# Side-chain requirements of a minibinder against glutamyl-tRNA reductase

A lone cysteine, set in a loop at the end of a strand, marks one edge of the site studied here on Escherichia coli glutamyl-tRNA reductase. The partner was a 68-residue minibinder with a strand and three helices.

Target sequence: MTLLALGINHKTAPVSLRERVSFSPDKLDQALDSLLAQPMVQGGVVLSTCNRTELYLSVEEQDNLQEALIRWLCDYHNLNEEDLRKSLYWHQDNDAVSHLMRVASGLDSLVLGEPQILGPG

Starting binder: GELIRVYMRAKDEETGEILRLAMNVFDAEREGITPAQALLRTVRTARREHGDINKEFLDALERIAAAQ

This is the structural model for those sequences.
Amino acid sequence: MTLLALGINHKTAPVSLRERVSFSPDKLDQALDSLLAQPMVQGGVVLSTCNRTELYLSVEEQDNLQEALIRWLCDYHNLNEEDLRKSLYWHQDNDAVSHLMRVASGLDSLVLGEPQILGPG
Amino acid sequence: GELIRVYMRAKDEETGEILRLAMNVFDAEREGITPAQALLRTVRTARREHGDINKEFLDALERIAAAQ
Repeated sequence: MTLLALGINHKTAPVSLRERVSFSPDKLDQALDSLLAQPMVQGGVVLSTCNRTELYLSVEEQDNLQEALIRWLCDYHNLNEEDLRKSLYWHQDNDAVSHLMRVASGLDSLVLGEPQILGPG
Repeated sequence: GELIRVYMRAKDEETGEILRLAMNVFDAEREGITPAQALLRTVRTARREHGDINKEFLDALERIAAAQ
């Protein structure tokens, strides 16, 4: 099992890209079904706030994993691959856990948000 | 404040449970603990309830959280 964290935020991406990458709540079931249709993806979390959209994925290790997931994002949201690559950060295994903890801490010390889970939880 | 929306799906129950427990780090501030403490609690709960599932992953989570 490999853990991935990938996403964009207000520091890495312009508003035009962030709006296109967002996952609409009313279409989220279809998005999650499409994501899990990727044979290497065993499970996933979509994290959405006003400042970021991130995927935390449990995947089987394979060659070209990053390319497959970037292609899925581009196909799903009709994105230009070069534009996405300029803004997308990518973390794997220990780096993904460290990023998760930084996101949790950074979101963080000033204000509480309440998690909302839609679908199987 | 920032509202956090977390949506989860998994192909098997064990993967889904691990991901759900890991995402509990986002409740840390409300519970008065650090994200590292929340993650360590998640690891302990998963070991107690699910035994050997993803042992290497849980060991890695524990090492990273303990180093904070």

All structures and outcomes were computed predictions of the interface, and none was measured.

Initially, the binder's strand paired with the target's strand around Gly44 to Ser48, while its helices covered hydrophobic target residues including Val45, Val97 and Leu100. Each trial mutated the working design, the best binder so far, and was compared with it. Mutations were carried forward only where stated.

## 1. Positions 9 and 10

Mutating arginine 9 to methionine and alanine 10 to lysine rendered the modelled binder far less sticky toward the target. No reliable pose emerged. On the binder's strand, Arg9 had formed salt bridges with target Asp29 and Asp33, whereas Ala10 made only glancing contact. Methionine cannot pair with these acids, a plausible cause, although the mutations were not separated.

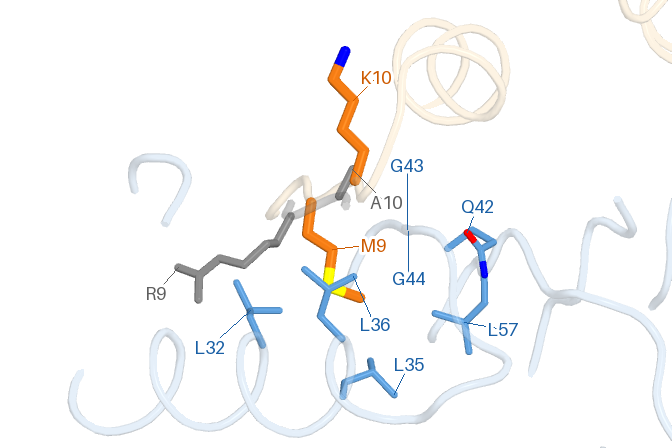
Arginine 9 to methionine and alanine 10 to lysine near target Leu32, Leu36 and Gly44, with old side chains gray, new ones orange and target residues blue. Here and below, any dashes link polar atoms that lie close in one sampled model; the text counts only contacts that most of the models share.

## 2. Position 11

The lysine 11 to aspartate variant was predicted to bind the target far worse, and could not be placed with confidence. From a binder loop, Lys11 had hydrogen-bonded to the target backbone at Leu36, Gln38 and Val41. A short, negative side chain would probably neither reach nor suit those carbonyl oxygens.

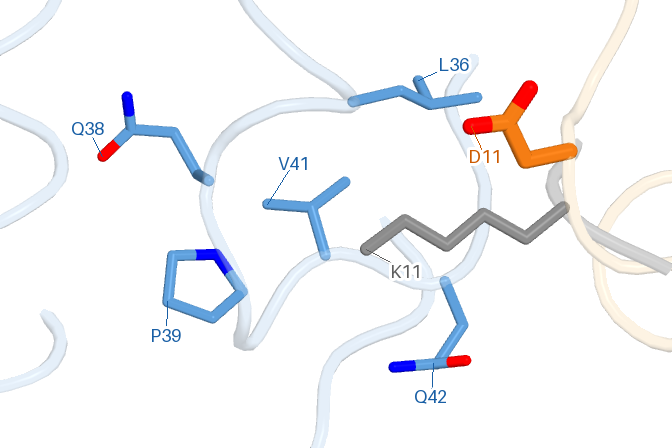
Lysine 11 to aspartate, laid onto the earlier pose, near target Leu36, Gln38 and Val41.

## 3. Positions 11 and 61

With lysine 11 to leucine and leucine 61 to histidine introduced, predicted affinity fell steeply. The pose was again uncertain. Leucine cannot donate the binder lysine's side-chain hydrogen bonds, and histidine put a polar ring where the third helix had met target Val97. Either loss may have contributed.

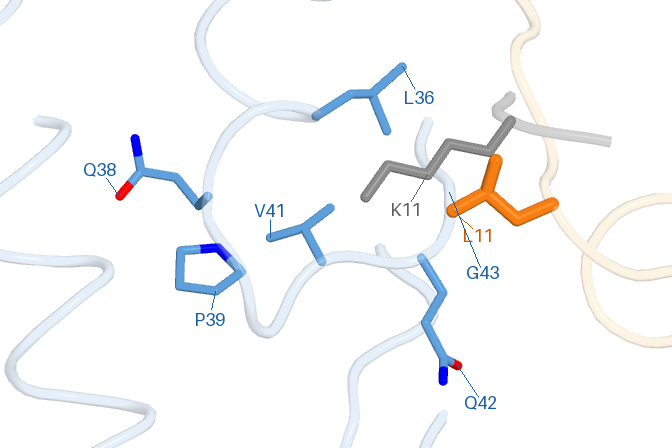
Lysine 11 to leucine near target Leu36, Val41 and Gln42.

## 4. Positions 19 and 57

As for leucine 19 to valine with phenylalanine 57 to aspartate, computed binding suffered severely. Binder Leu19, in the first helix, had covered target Gly43, Gly44 and Val45, and binder Phe57, in the third, had rested on target Met1 and Leu3. No dependable pose remained, perhaps because valine has less reach and aspartate suits a hydrophobic patch poorly.

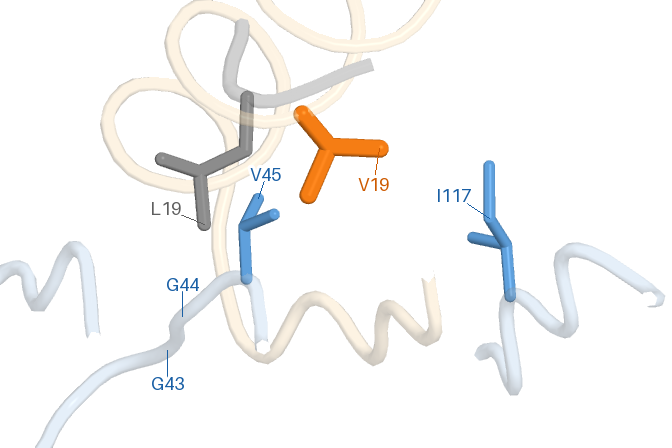
Leucine 19 to valine near target Gly43, Gly44 and Val45.

## 5. Positions 20 and 60

Arginine 20 to glutamine with alanine 60 to glycine left the modelled binder about as sticky as before. Binder Arg20 had lacked a persistent contact, and its replacement only brushed target Pro115. Position 60 grazed target Asn94 with either residue. Both helical positions appeared peripheral.

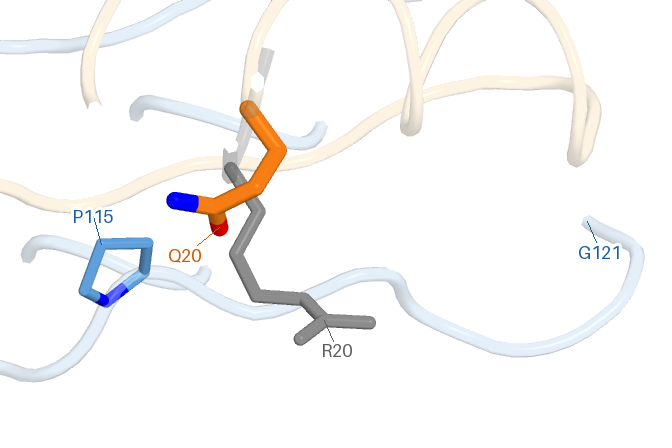
Arginine 20 to glutamine near target Pro115 and Gly121.

## 6. Positions 2 and 9

The variant combining glutamate 2 to serine and arginine 9 to proline was predicted to bind far worse, with no trustworthy pose. Binder Glu2 had hydrogen-bonded to target Thr49 and Asn51 and lain against Cys50, a reach serine probably lacks. Proline removed the charge at binder position 9, along with the amide hydrogen available for strand pairing with target Gly44.

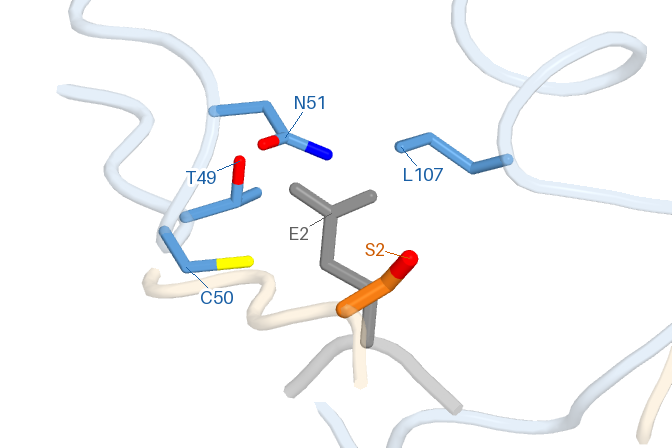
Glutamate 2 to serine, laid onto the earlier pose, near target Thr49, Cys50 and Asn51.

## 7. Position 9

With arginine 9 to tyrosine introduced, predicted affinity fell. The binder adopted a different pose, in which its Tyr9 met target Leu28 and paired its backbone with Val46 instead of Gly44. The salt bridges were gone, suggesting that arginine had helped fix the register of the strands.

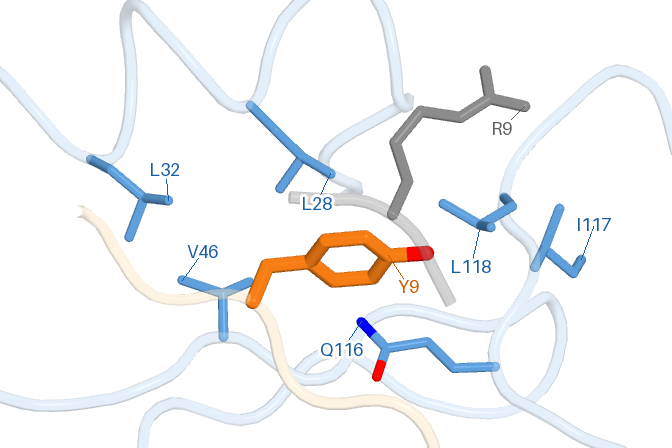
Arginine 9 to tyrosine, with the old binder laid onto the new pose, near target Leu28 and Val46.

## 8. Positions 4 and 35

Under isoleucine 4 to asparagine and proline 35 to aspartate, computed binding suffered greatly. On the binder's strand, Ile4 had nestled against target Leu47, Thr49 and Leu107, whereas asparagine met only Val111. Position 35, in the second helix, lost target Ala104, and binder Glu2 lost its hydrogen bonds to target Thr49 and Asn51. Polar groups probably suited these largely nonpolar surfaces poorly.

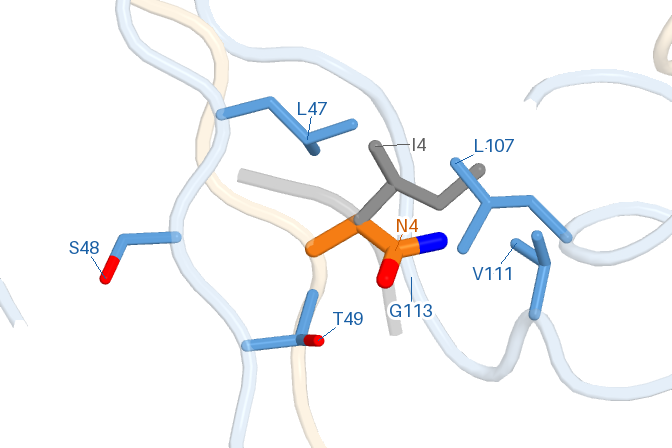
Isoleucine 4 to asparagine near target Leu47, Thr49, Leu107 and Val111.

## 9. Positions 22 and 29

Alanine 22 to valine with glutamate 29 to lysine rendered the modelled binder stickier. In the first helix, binder Ala22 had scarcely reached target Leu100, but valine engaged Val45, Tyr56 and Leu100, apparently filling a hydrophobic space. Binder Glu29 had lain against target Asp108 and Leu112, while lysine only skimmed Leu107 and Asp108, possibly easing charge repulsion. Both mutations entered the working design.

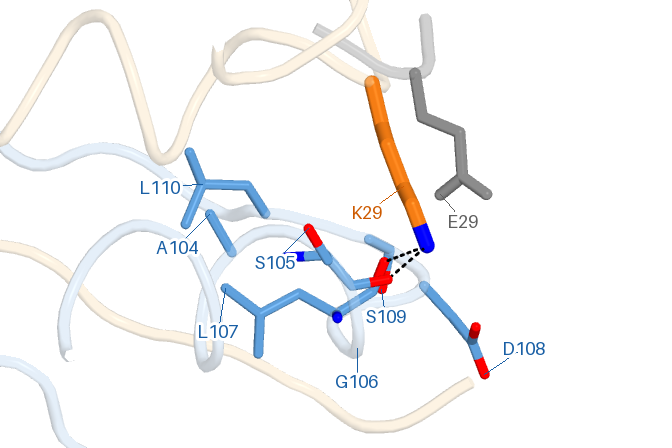
Glutamate 29 to lysine near target Leu107, Asp108 and Ser109.

## 10. Positions 22 and 64

The variant carrying valine 22 to alanine and isoleucine 64 to leucine was predicted to bind worse. Binder Ala22 gave up target Val45 and Tyr56 and only grazed Leu100. Binder Leu64, in the third helix, kept isoleucine's contacts with target Asn94 and Val97, so the reopened space at position 22 seemed the likelier cause.

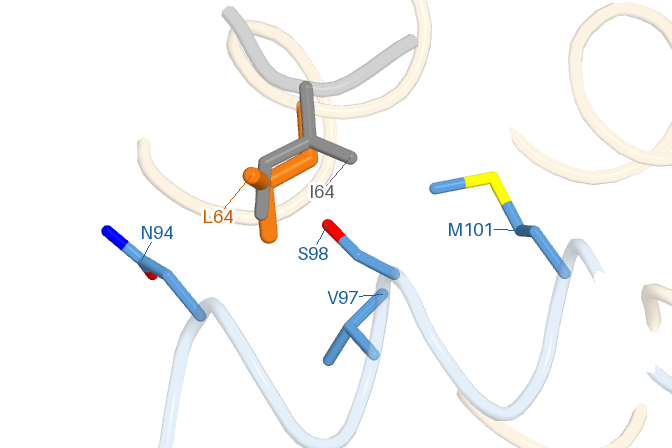
Isoleucine 64 to leucine near target Asn94, Val97 and Met101.

## 11. Positions 9 and 68

With arginine 9 to tyrosine and glutamine 68 to asparagine introduced, predicted affinity fell sharply. The pose changed, and binder Tyr9 met target Leu28 in place of arginine's salt bridges and its hydrogen bond to target Gln116. The binder's shortened terminal residue also lost target Met101. The result echoed trial 7, though the second mutation may have contributed.

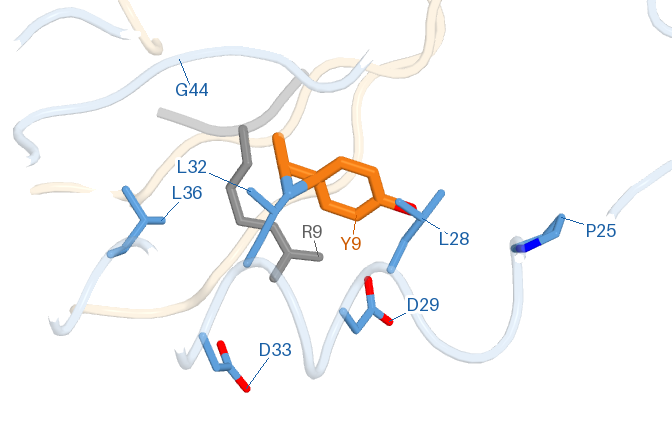
Arginine 9 to tyrosine near target Leu28, Asp29 and Asp33.

## 12. Position 64

For isoleucine 64 to leucine alone, computed binding improved. Binder Leu64 retained target Asn94 and Val97 and added Met101, perhaps because leucine branches farther from the backbone. Binder Glu2 and Ile4 also gained backbone hydrogen bonds with target Leu110 and Leu112, respectively. Leu64 joined the working design. As this variant differed from trial 10 only by keeping Val22, the earlier loss could be assigned to alanine.

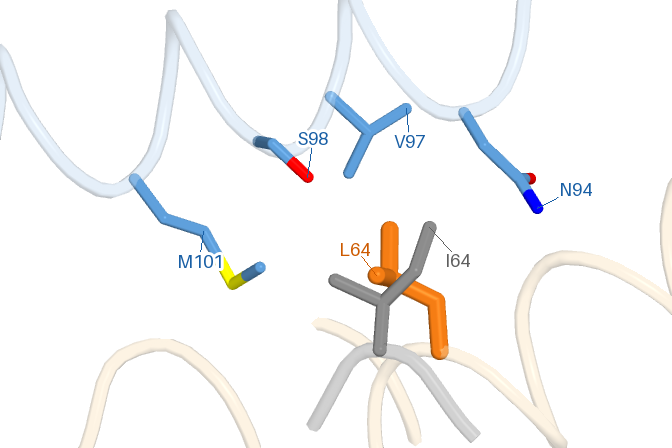
Isoleucine 64 to leucine beside target Asn94, Val97, Ser98 and Met101.

## 13. Positions 22 and 23

Valine 22 to alanine with methionine 23 to glutamate made the modelled binder much less sticky. Binder Ala22 kept target Leu100 but lost Val45 and Tyr56, and position 23 lost its faint contact with target Pro115. The backbone bonds to target Leu110 and Leu112 also vanished. Alanine had been costly before, but glutamate's share was unresolved.

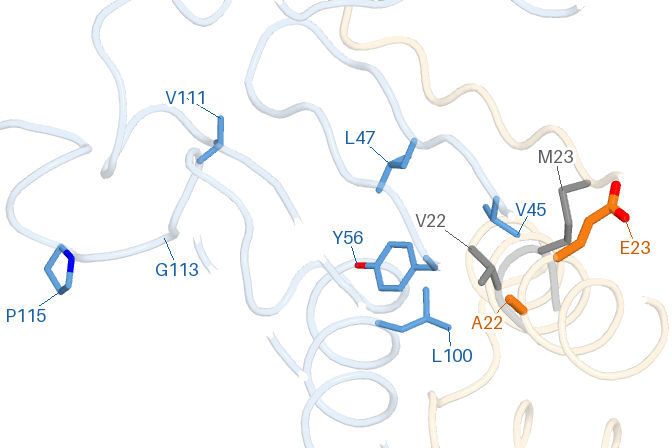
Valine 22 to alanine and methionine 23 to glutamate near target Val45, Tyr56, Leu100 and Pro115.

## 14. Positions 18 and 57

The variant with isoleucine 18 to valine and phenylalanine 57 to tyrosine was predicted to bind worse. Binder position 18, in the first helix, still met target Met1. Binder Phe57 had contacted target Met1, Leu3 and Asp93, whereas tyrosine only brushed Leu3. The added hydroxyl may have displaced the ring, although it was not tested alone.

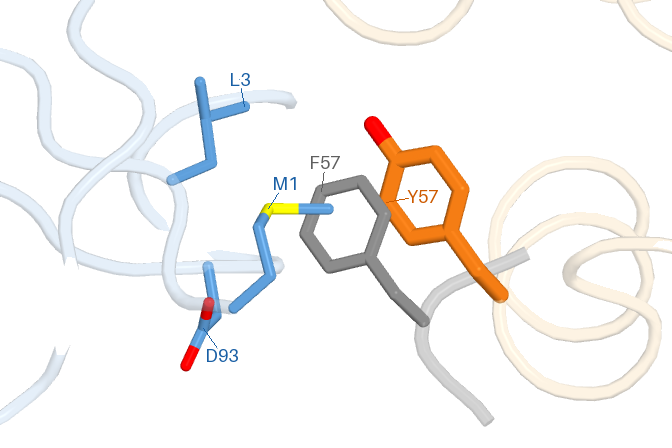
Phenylalanine 57 to tyrosine near target Met1, Leu3 and Asp93.

## 15. Positions 16 and 25

With glycine 16 to alanine and valine 25 to isoleucine introduced, predicted affinity fell. Binder position 16 made no lasting contact either way, and position 25 still met target Leu100 and Met101. These first-helix contacts did not explain the decline, though the binder's strand lost its bond to target Leu110 and some nearby packing.

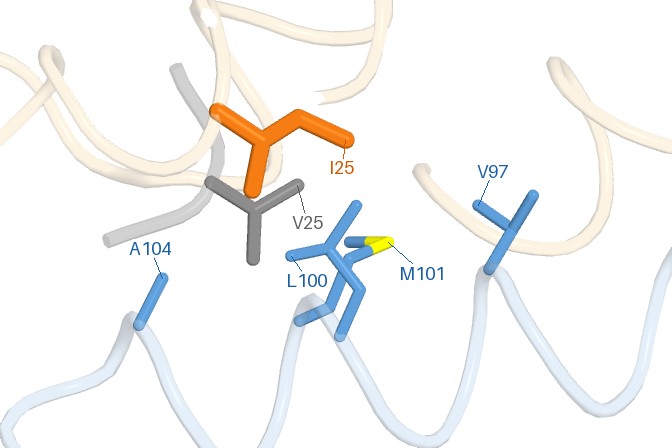
Valine 25 to isoleucine near target Leu100 and Met101.

## 16. Position 29

On reverting lysine 29 to glutamate, computed binding suffered heavily. Binder Lys29 had only skimmed target Leu107 and Asp108, and glutamate actually gained a hydrogen bond to Ser109. However, binder Glu2 lost its backbone bond to target Leu110, and binder Val22 lost target Val45. The cost may have lain in these wider shifts.

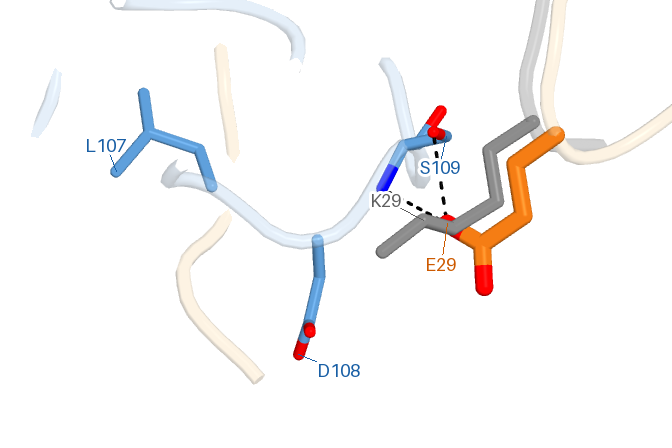
Lysine 29 to glutamate near target Leu107, Asp108 and Ser109.

## 17. Positions 2 and 64

Glutamate 2 to aspartate with leucine 64 to alanine rendered the modelled binder far less sticky. Binder Asp2 still touched target Cys50 but lost glutamate's hydrogen bonds to Thr49, Cys50, Asp108 and Leu110. Binder Ala64 kept target Val97 while losing Asn94 and Met101. Both replacements were probably too short, but their effects were not separated.

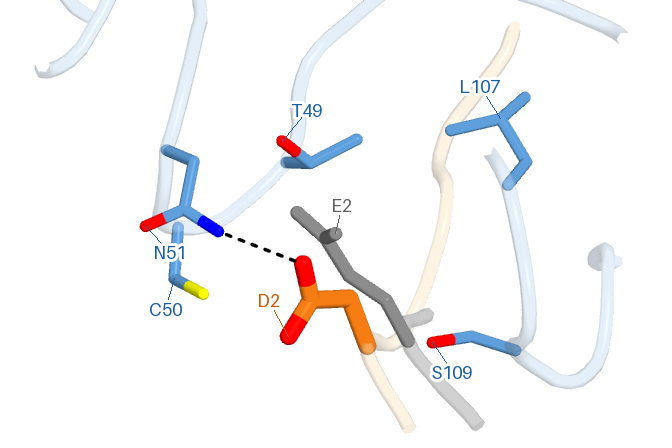
Glutamate 2 to aspartate near target Thr49, Cys50 and Leu107.

## 18. Positions 23 and 29

The variant pairing methionine 23 to glutamate with lysine 29 to glutamate was predicted to bind better, and became the working design. The original side chains had only grazed target Pro115, Leu107 and Asp108, and neither glutamate held a lasting contact, so contacts did not explain the gain. Comparison with trial 16 showed that binder Glu23 helped when Glu29 was present, and argued against simple charge repulsion at position 29.

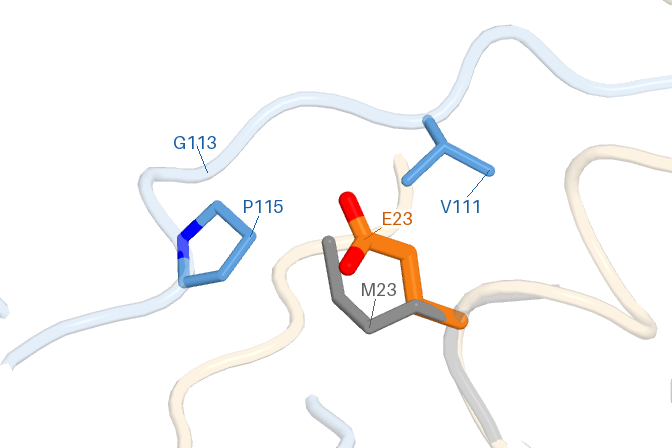
Methionine 23 to glutamate near target Val111, Gly113 and Pro115.

## What the predictions favored

The best design came from trial 18 and differed from the start by Val22, Glu23 and Leu64. It was predicted to bind far better than the starting design, with a confidently modelled interface.

Final binder: GELIRVYMRAKDEETGEILRLVENVFDAEREGITPAQALLRTVRTARREHGDINKEFLDALERLAAAQ

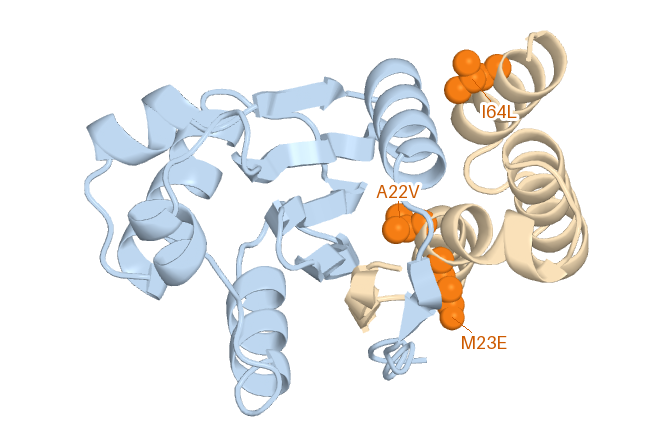
The final complex, with the target pale blue, the binder pale orange and side chains differing from the start as orange spheres.

The predictions favored a binder strand paired with the target's and secured by long polar side chains. Binder Arg9 served target Asp29 and Asp33, and binder Lys11 served the target backbone at Leu36 and Val41. Binder Glu2 reached target Thr49, although it was only mutated alongside other positions.

Elsewhere, they favored closely fitted hydrophobic groups: binder Val22 against target Val45, Tyr56 and Leu100, and binder Leu64 against target Val97 and Met101. Paired mutations gave weaker support for retaining binder Ile4, Leu19, Pro35, Phe57 and Leu61. Binder positions 20 and 60 tolerated change, while 23 and 29 were best judged together. The changes to avoid were removing the positive charge at binder position 9 or 11, shrinking the packing side chains, and placing polar groups against the target's hydrophobic surface.